The binder covers a patch of mostly loops, rich in acidic side chains and bordered by a helix, on a plasmid pRiA4b Orf3-like domain-containing protein from Desulfuromonadia. All structures and binding outcomes here are predictions from modeled interfaces, not measurements.

Target: MPPKMVYQLKISLFDIQPLIWRRILIPTSATFWDLHSAIQDAFQWNHSHLHQFYYDDKIAKKPLTFGIPSEDDEMNDMEVLPGWKHKISKYLNLEEPNMKYVYDFGDDWIHLIQLENILPAEKGVKYPVCLTGKRNSPPDDCGGRWGYSELLEVLADPEHDEYEDTKAWVESIKEGPFDPEHFDHKEIRFEDAKLRFKECFE

Starting 72-residue minibinder: NIKRKIKRIKFLYLDLKAFIPSYEKRFEKLIEKAKKADKKDFEEIKKKFRRLVKRYRRKLDNYLEKMIEILQ

In silico complex, binder last:
């Protein structure tokens, strides 16, 4: 039997410098729902907003969107494909390695996804795994990239009028001290995407 | 075109609705802490409630500003 394969993906937040990113391995059999679930865990977010993946099909010259279709029939003519019914391997390959993922349409967390490699799965390893990354993720619901920039300016100035309130809020979200530069891939935990699906949709 | 603008606004509203339960869970956690608090801890809990409400208002404003922008 041919070996199972994994995608090596680099996932980075758009328009934040220095770059905040994660490198993960995920099975090539993964759906877009599986990938959404993995990205949420890699950035330690709570999957409490809608999301969409965008792929520009250059052959059909048609943009494709994967996510959670609306139950409203009039909304569904926008052609949001159910992410749990589509494998990422049908669209991502080394010749077309890029797509976008947006989470939280109030904060507009845009992620750039880049397929870097396709590797054989290691026996006895449970996927997804996080290989490495840089910088702590922004706190969920902090106001997007601009809200995060303001938050960091406040936290850099202990004399700021909002310093104590901002620090306390971030620590409540992170459930502990917050260091914007801290990242350790061994702290990343991946929840079972099937269980997450059942909890969301039953 | 107006039909597409309305669908974008409805989509933003649906995303806001998806967010509300996560805010409620954080609010419920603060209520549970308040039930266990003594009098000296209560002032700190009041500050946490004010902070949570302030962040929720900012989040709501972001959605509403986007909806208004779409209508232009």

The binder meets the target with two helices. Each step mutates the template, meaning the best design so far, and is judged against it.

The first step combines Leu12→Trp and Arg58→Met. The binder's Leu12 rests on the target's Phe105, and Arg58 forms a salt bridge with the target's Glu150. Modeling suggests a large loss of affinity, with no reliable pose, so the template stays. Crowding by tryptophan or the missing charge could be responsible.

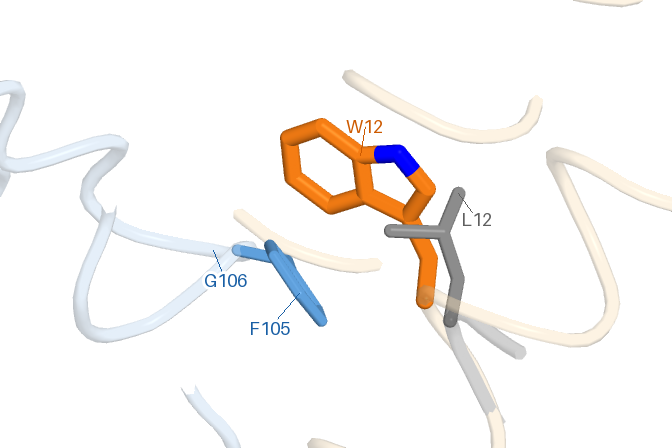
Leu12→Trp beside the target's Phe105 and Gly106, with the old side chain gray, the new one orange and target residues blue. Throughout, dashed lines are the polar contacts of just the one model drawn; the discussion ignores those that don't recur across predictions.

Next come Ser22→Ala, Lys40→Glu and Lys48→Gln. Ser22 only grazes the target's Ser48, and neither lysine makes a steady contact. This variant is expected to bind far less strongly, cannot be placed with confidence and is dropped. The contacts don't explain why, though reduced positive charge might matter against an acidic surface.

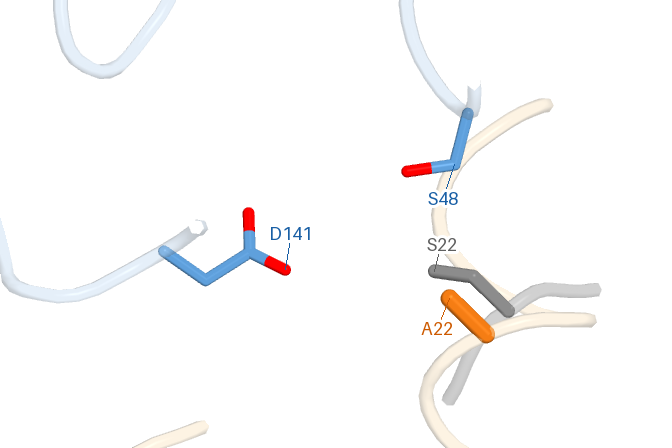
Ser22→Ala with the target's Ser48 and Asp141.

Asp41→Glu and Phe49→Tyr change two residues on the binder's second helix that have no lasting contact with the target. In simulations, the variant is predicted to bind more favorably, and it becomes the template. Neither new residue engages the target, and the binder's Tyr63 even loses its hydrogen bond to the target's Asp104, so the contacts leave the gain unexplained.

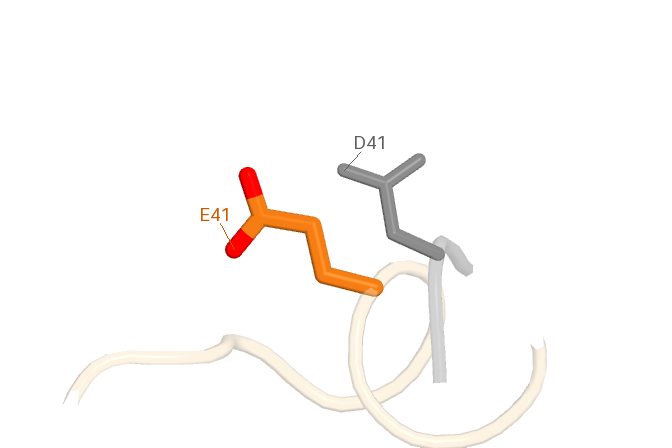
Asp41→Glu, with no target residue close enough to draw.

The following step makes Lys3→Phe, Lys54→Arg and Arg55→Glu. Lys3 and Lys54 pair with the target's Asp77 and Glu162 respectively, while Arg55 lies against its Trp169. The predicted grip loosens sharply, no dependable pose emerges, and the mutations are discarded. A glutamate facing the target's acidic helix is a plausible culprit, but so is the lost lysine charge at position 3.

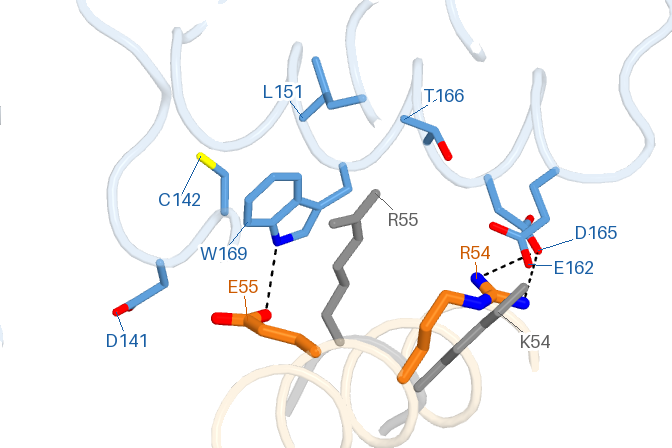
Arg55→Glu and Lys54→Arg near the target's Glu162, Asp165, Thr166 and Trp169.

Phe11→Arg, Leu14→Phe and Lys66→Arg are tried together. Phe11 nestles among the target's Leu50, Gln52, Met75 and Phe105; Leu14 touches that same methionine; and Lys66 reaches the target's Gly106 and Asp108. Modeled affinity falls steeply, with no convincing placement, and the template stands. Arginine in a largely nonpolar site may be costly, although its effect isn't isolated.

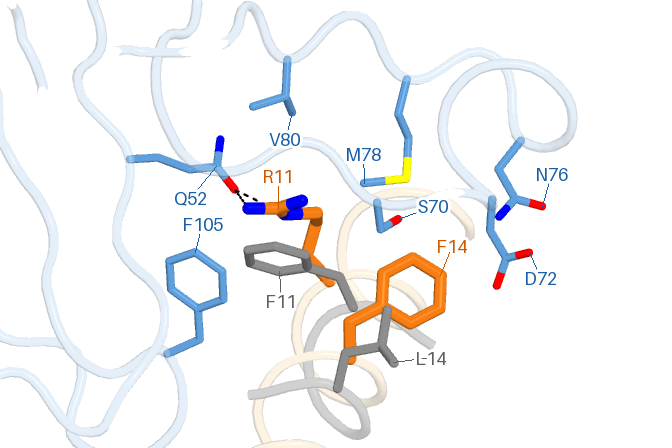
Phe11→Arg and Leu14→Phe near the target's Gln52, Met78, Val80 and Phe105.

Then come Lys3→Asn and Phe19→His. Lys3 pairs with the target's Asp77, while Phe19 lies against the target's His49 and Asp141 and makes a backbone hydrogen bond with its Ser48. The variant is predicted to bind much less strongly, has no settled pose and is set aside. Histidine's smaller, more polar ring may pack less well, or the lysine may again be missed.

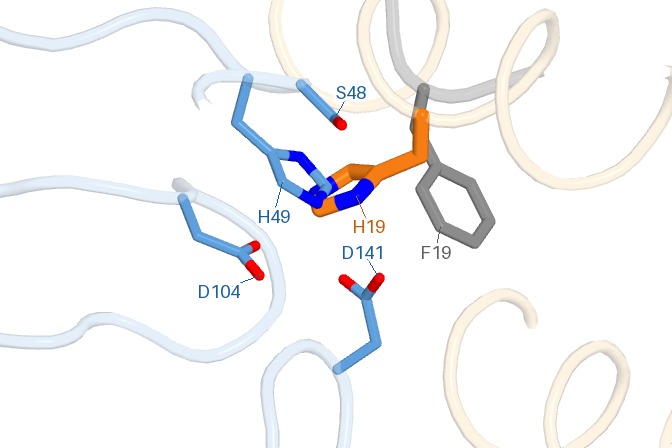
Phe19→His, laid onto the earlier design's pose, with the target's Ser48, His49, Asp104 and Asp141.

Another step pairs Ala18→Val with Met67→Ala. Ala18 only brushes the target's Ser48, His49 and Leu50, and Met67 has no steady partner. The simulated complex is more favorable, and both mutations enter the template. Val18 now packs against the target's His49 and Leu50, plausibly filling space alanine left open, while Ala67 stays out of contact. Elsewhere, the binder's Phe11 trades the target's Leu50 for Val80, Lys54 gains a salt bridge to the target's Asp165, and Phe19 loses its backbone bond, so the benefit may not be purely local.

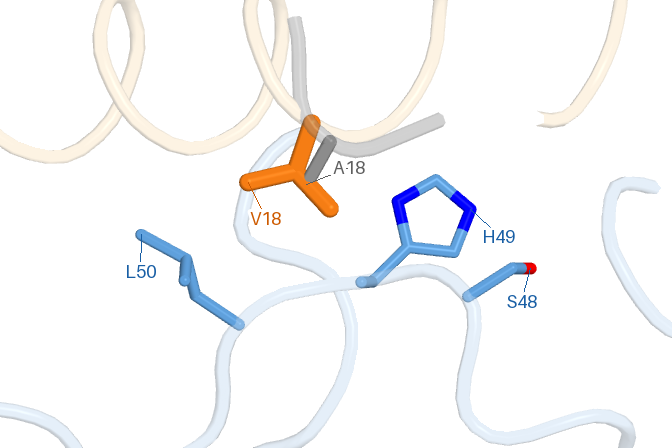
Ala18→Val beside the target's Ser48, His49 and Leu50.

Lys7→Glu and Lys66→Glu reverse two charges. Lys7 hydrogen-bonds to the backbone of the target's Asp77 and touches its Met78, while Lys66 pairs with its Asp108. The predicted grip loosens, and the template is unchanged. Glu7 keeps only the methionine contact, Glu66 sits close to the like-charged aspartate, and Val18 slips off the target's His49. Repulsion from the acidic surface is the likely cause.

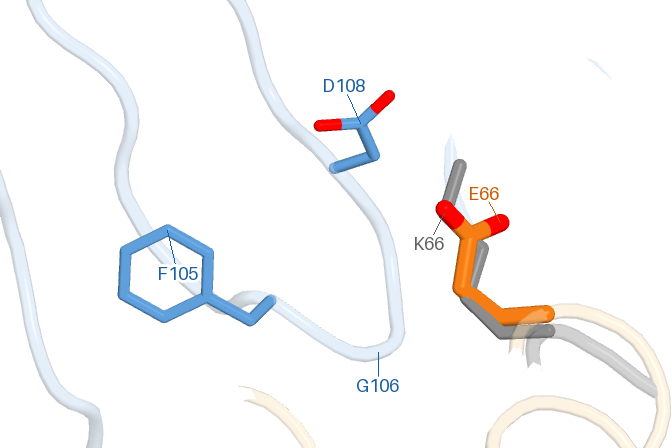
Lys66→Glu with the target's Phe105, Gly106 and Asp108.

Lys7→Arg, Lys10→Arg and Asp15→Glu all preserve charge. Lys7 meets the target's Asp77 and Met78, and Lys10 pairs with its Asp72. Asp15 is tucked beside the target's Asp104, hydrogen-bonding to its His49 and the backbone of its Leu50 and Phe105. Modeling suggests a major loss of affinity and offers no trustworthy pose, so none is kept. Glutamate's extra carbon may disrupt that close-fitting network, though the arginines could contribute.

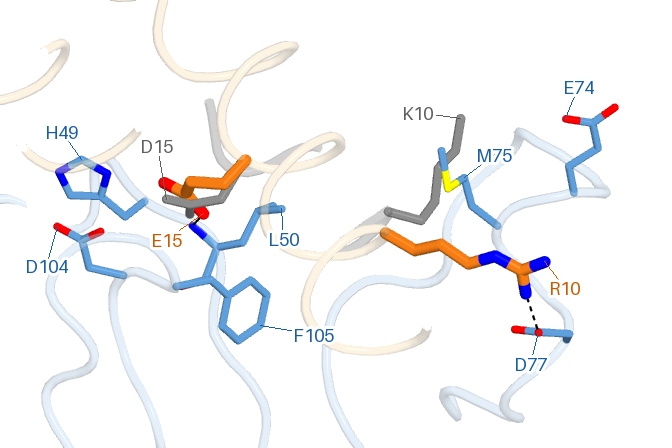
Asp15→Glu and Lys10→Arg near the target's His49, Leu50, Met75, Asp104 and Phe105.

Arg55→Trp and Arg58→Tyr follow. Arg55 leans on the target's Trp169, while Arg58 has no steady contact in this template. The variant is expected to bind about as strongly, so the template stays. Trp55 hydrogen-bonds to the target's Asp165 and packs against its Thr166 and Trp169; Tyr58 reaches its Cys142 and Gly143. These additions may be offset by the lost positive charge, or by Leu12 leaving the target's Phe105.

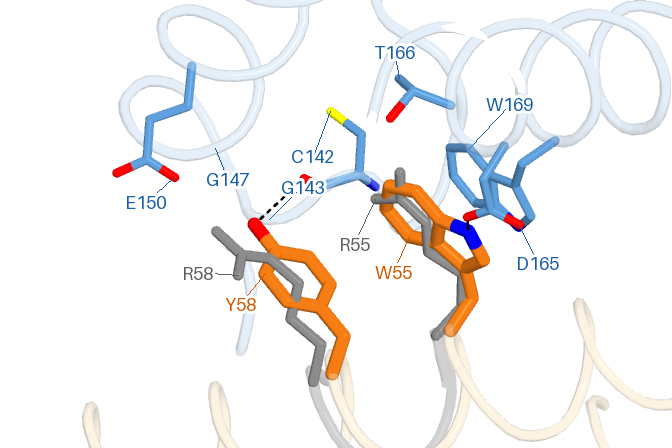
Arg55→Trp and Arg58→Tyr near the target's Cys142, Gly143, Asp165, Thr166 and Trp169.

The next combination is Lys10→Leu, Leu12→Tyr and Arg26→Lys. Lys10 and Arg26 form salt bridges with the target's Asp72 and Asp141 respectively, and Leu12 touches its Phe105. Simulated binding is far less favorable, the pose is uncertain, and the variant is rejected. Both aromatic replacements of Leu12 have now fared badly, hinting at limited room, but leucine at position 10 also forfeits a salt bridge.

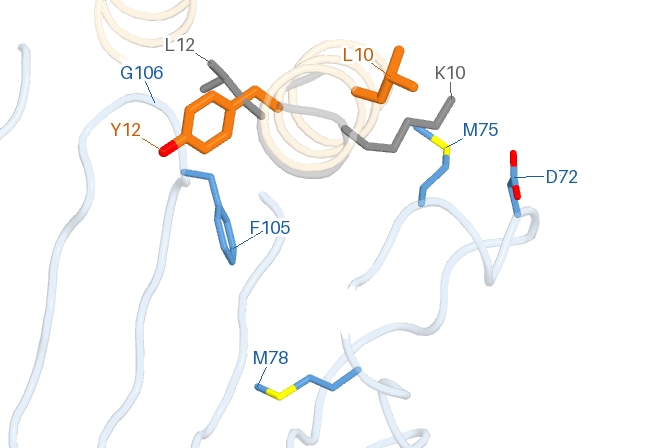
Lys10→Leu and Leu12→Tyr near the target's Asp72, Met75 and Phe105.

Lys7→Arg returns, with Lys48→Gln and Arg57→Leu. Only Lys7 has steady contacts, at the target's Asp77 backbone and Met78. The predicted grip tightens, making this the template. Arg7 retains just the methionine contact, and Gln48 and Leu57 gain none, so the interface offers no clear explanation. Lys7→Arg and Lys48→Gln both appeared in rejected variants, a reminder that a poor combination doesn't condemn every member.

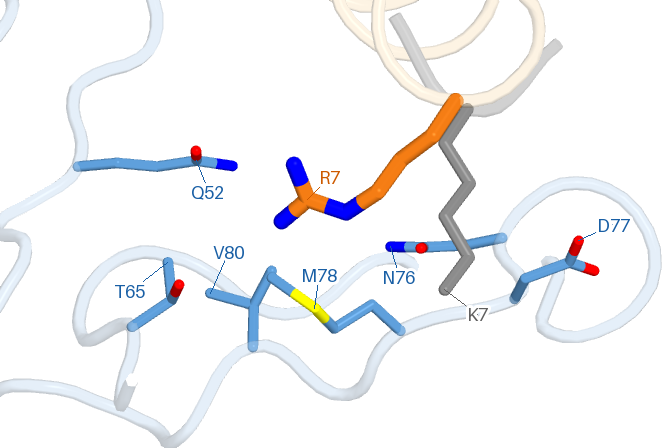
Lys7→Arg near the target's Asn76, Asp77, Met78 and Val80.

Now Arg55→Trp is paired with Lys59→Ser. Arg55 rests on the target's Trp169, while Lys59 forms salt bridges with its Asp104, Asp107 and Asp141. Modeling suggests the binder loses affinity, and the template holds. Trp55 makes the same contacts as before, but Ser59 scarcely reaches the target's Asp141. Since the tryptophan was tolerated earlier, leaving this aspartate cluster without its positive partner is the likelier cause.

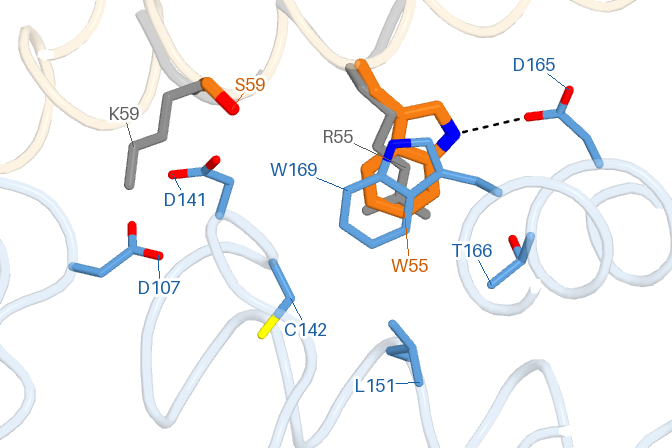
Arg55→Trp and Lys59→Ser near the target's Asp107, Asp141, Asp165 and Trp169.

Arg55→Trp is then combined with Arg58→Gln and Asn62→Val. Arg55 touches the target's Trp169, Arg58 currently pairs with its Glu162, and Asn62 hydrogen-bonds to its Gly106 backbone and Asp107 while touching its Gly143. This variant is predicted to bind more strongly and takes over as the template. Trp55 again engages the target's Asp165, Thr166 and Trp169, Gln58 has no steady partner, and Val62 packs against the target's Gly106. Better packing may outweigh the lost polar bonds, but tryptophan can't take sole credit given its mixed results.

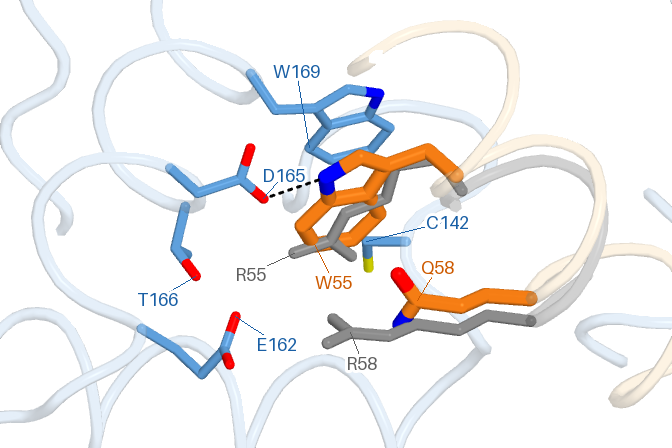
Arg55→Trp and Arg58→Gln near the target's Glu162, Asp165, Thr166 and Trp169.

Phe11→Leu and Lys59→His come next. Phe11 packs against the target's Val80 and Phe105, and Lys59 sits in the target's aspartate cluster. In simulations, the variant's computed binding is far less favorable, and it is not kept. Leu11 touches the target's Gln52 and Phe105 but misses its Val80. His59 contacts the target's Asp107 and Asp141 without forming salt bridges, and Arg51 loses its bridge to the target's Asp165. Histidine is mostly neutral, so like serine it probably cannot balance the cluster's charge; the smaller Leu11 may add to the loss.

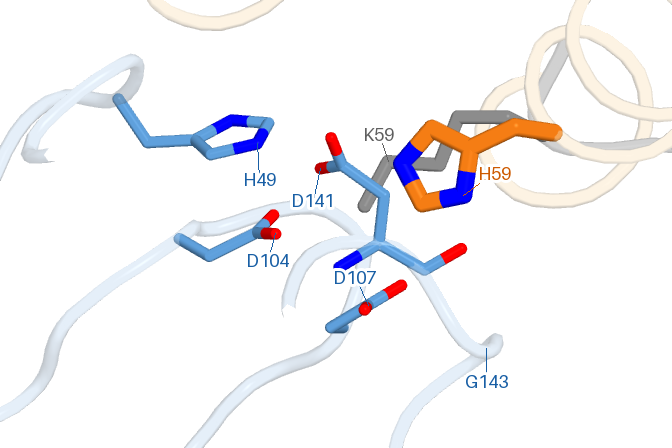
Lys59→His with the target's His49, Asp104, Asp107, Asp141 and Gly143.

The best design overall is therefore the template that gained Arg55→Trp, Arg58→Gln and Asn62→Val. It also carries Lys7→Arg, Ala18→Val, Asp41→Glu, Lys48→Gln, Phe49→Tyr, Arg57→Leu and Met67→Ala. It has a confidently modeled interface and is predicted to bind far better than the start.

Final sequence: NIKRKIRRIKFLYLDLKVFIPSYEKRFEKLIEKAKKADKKEFEEIKKQYRRLVKWYLQKLDVYLEKAIEILQ

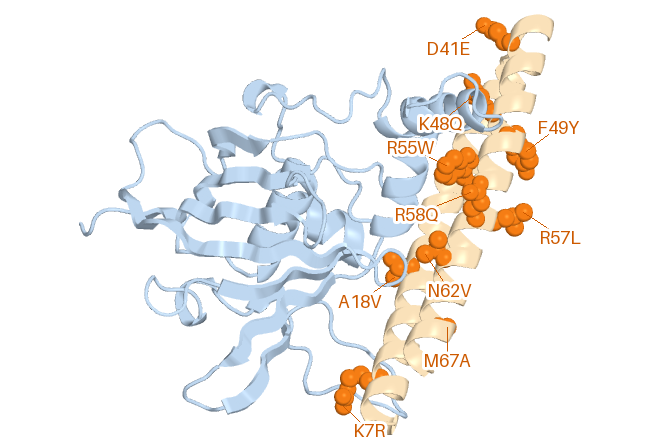
The final complex, with the target pale blue, the binder pale orange and side chains that differ from the start as orange spheres.

For this target, the predictions favor positive side chains aimed at specific acidic partners. The clearest case is the binder's Lys59, facing the target's Asp104, Asp107 and Asp141. In the final model, binder residues Arg7, Lys10, Arg26 and Lys66 pair with the target's Asp77, Asp72, Asp141 and Asp108 respectively, while Arg51 and Lys54 meet its acidic helix.

Between those charges, the predictions favor well-fitted nonpolar groups: Phe11 and Leu12 against the target's Phe105, Val18 and Phe19 against its His49, Val62 on its Gly106, and Trp55 against its Trp169. They also favor keeping the short Asp15, which, like Tyr63, hydrogen-bonds to the target's His49.

They disfavor neutral residues at binder position 59, glutamate at 7, 15, 55 or 66, aromatics at 12, and replacing Phe11 or Phe19. Every mutation was tested in combination, so these are leads rather than proven single-residue rules.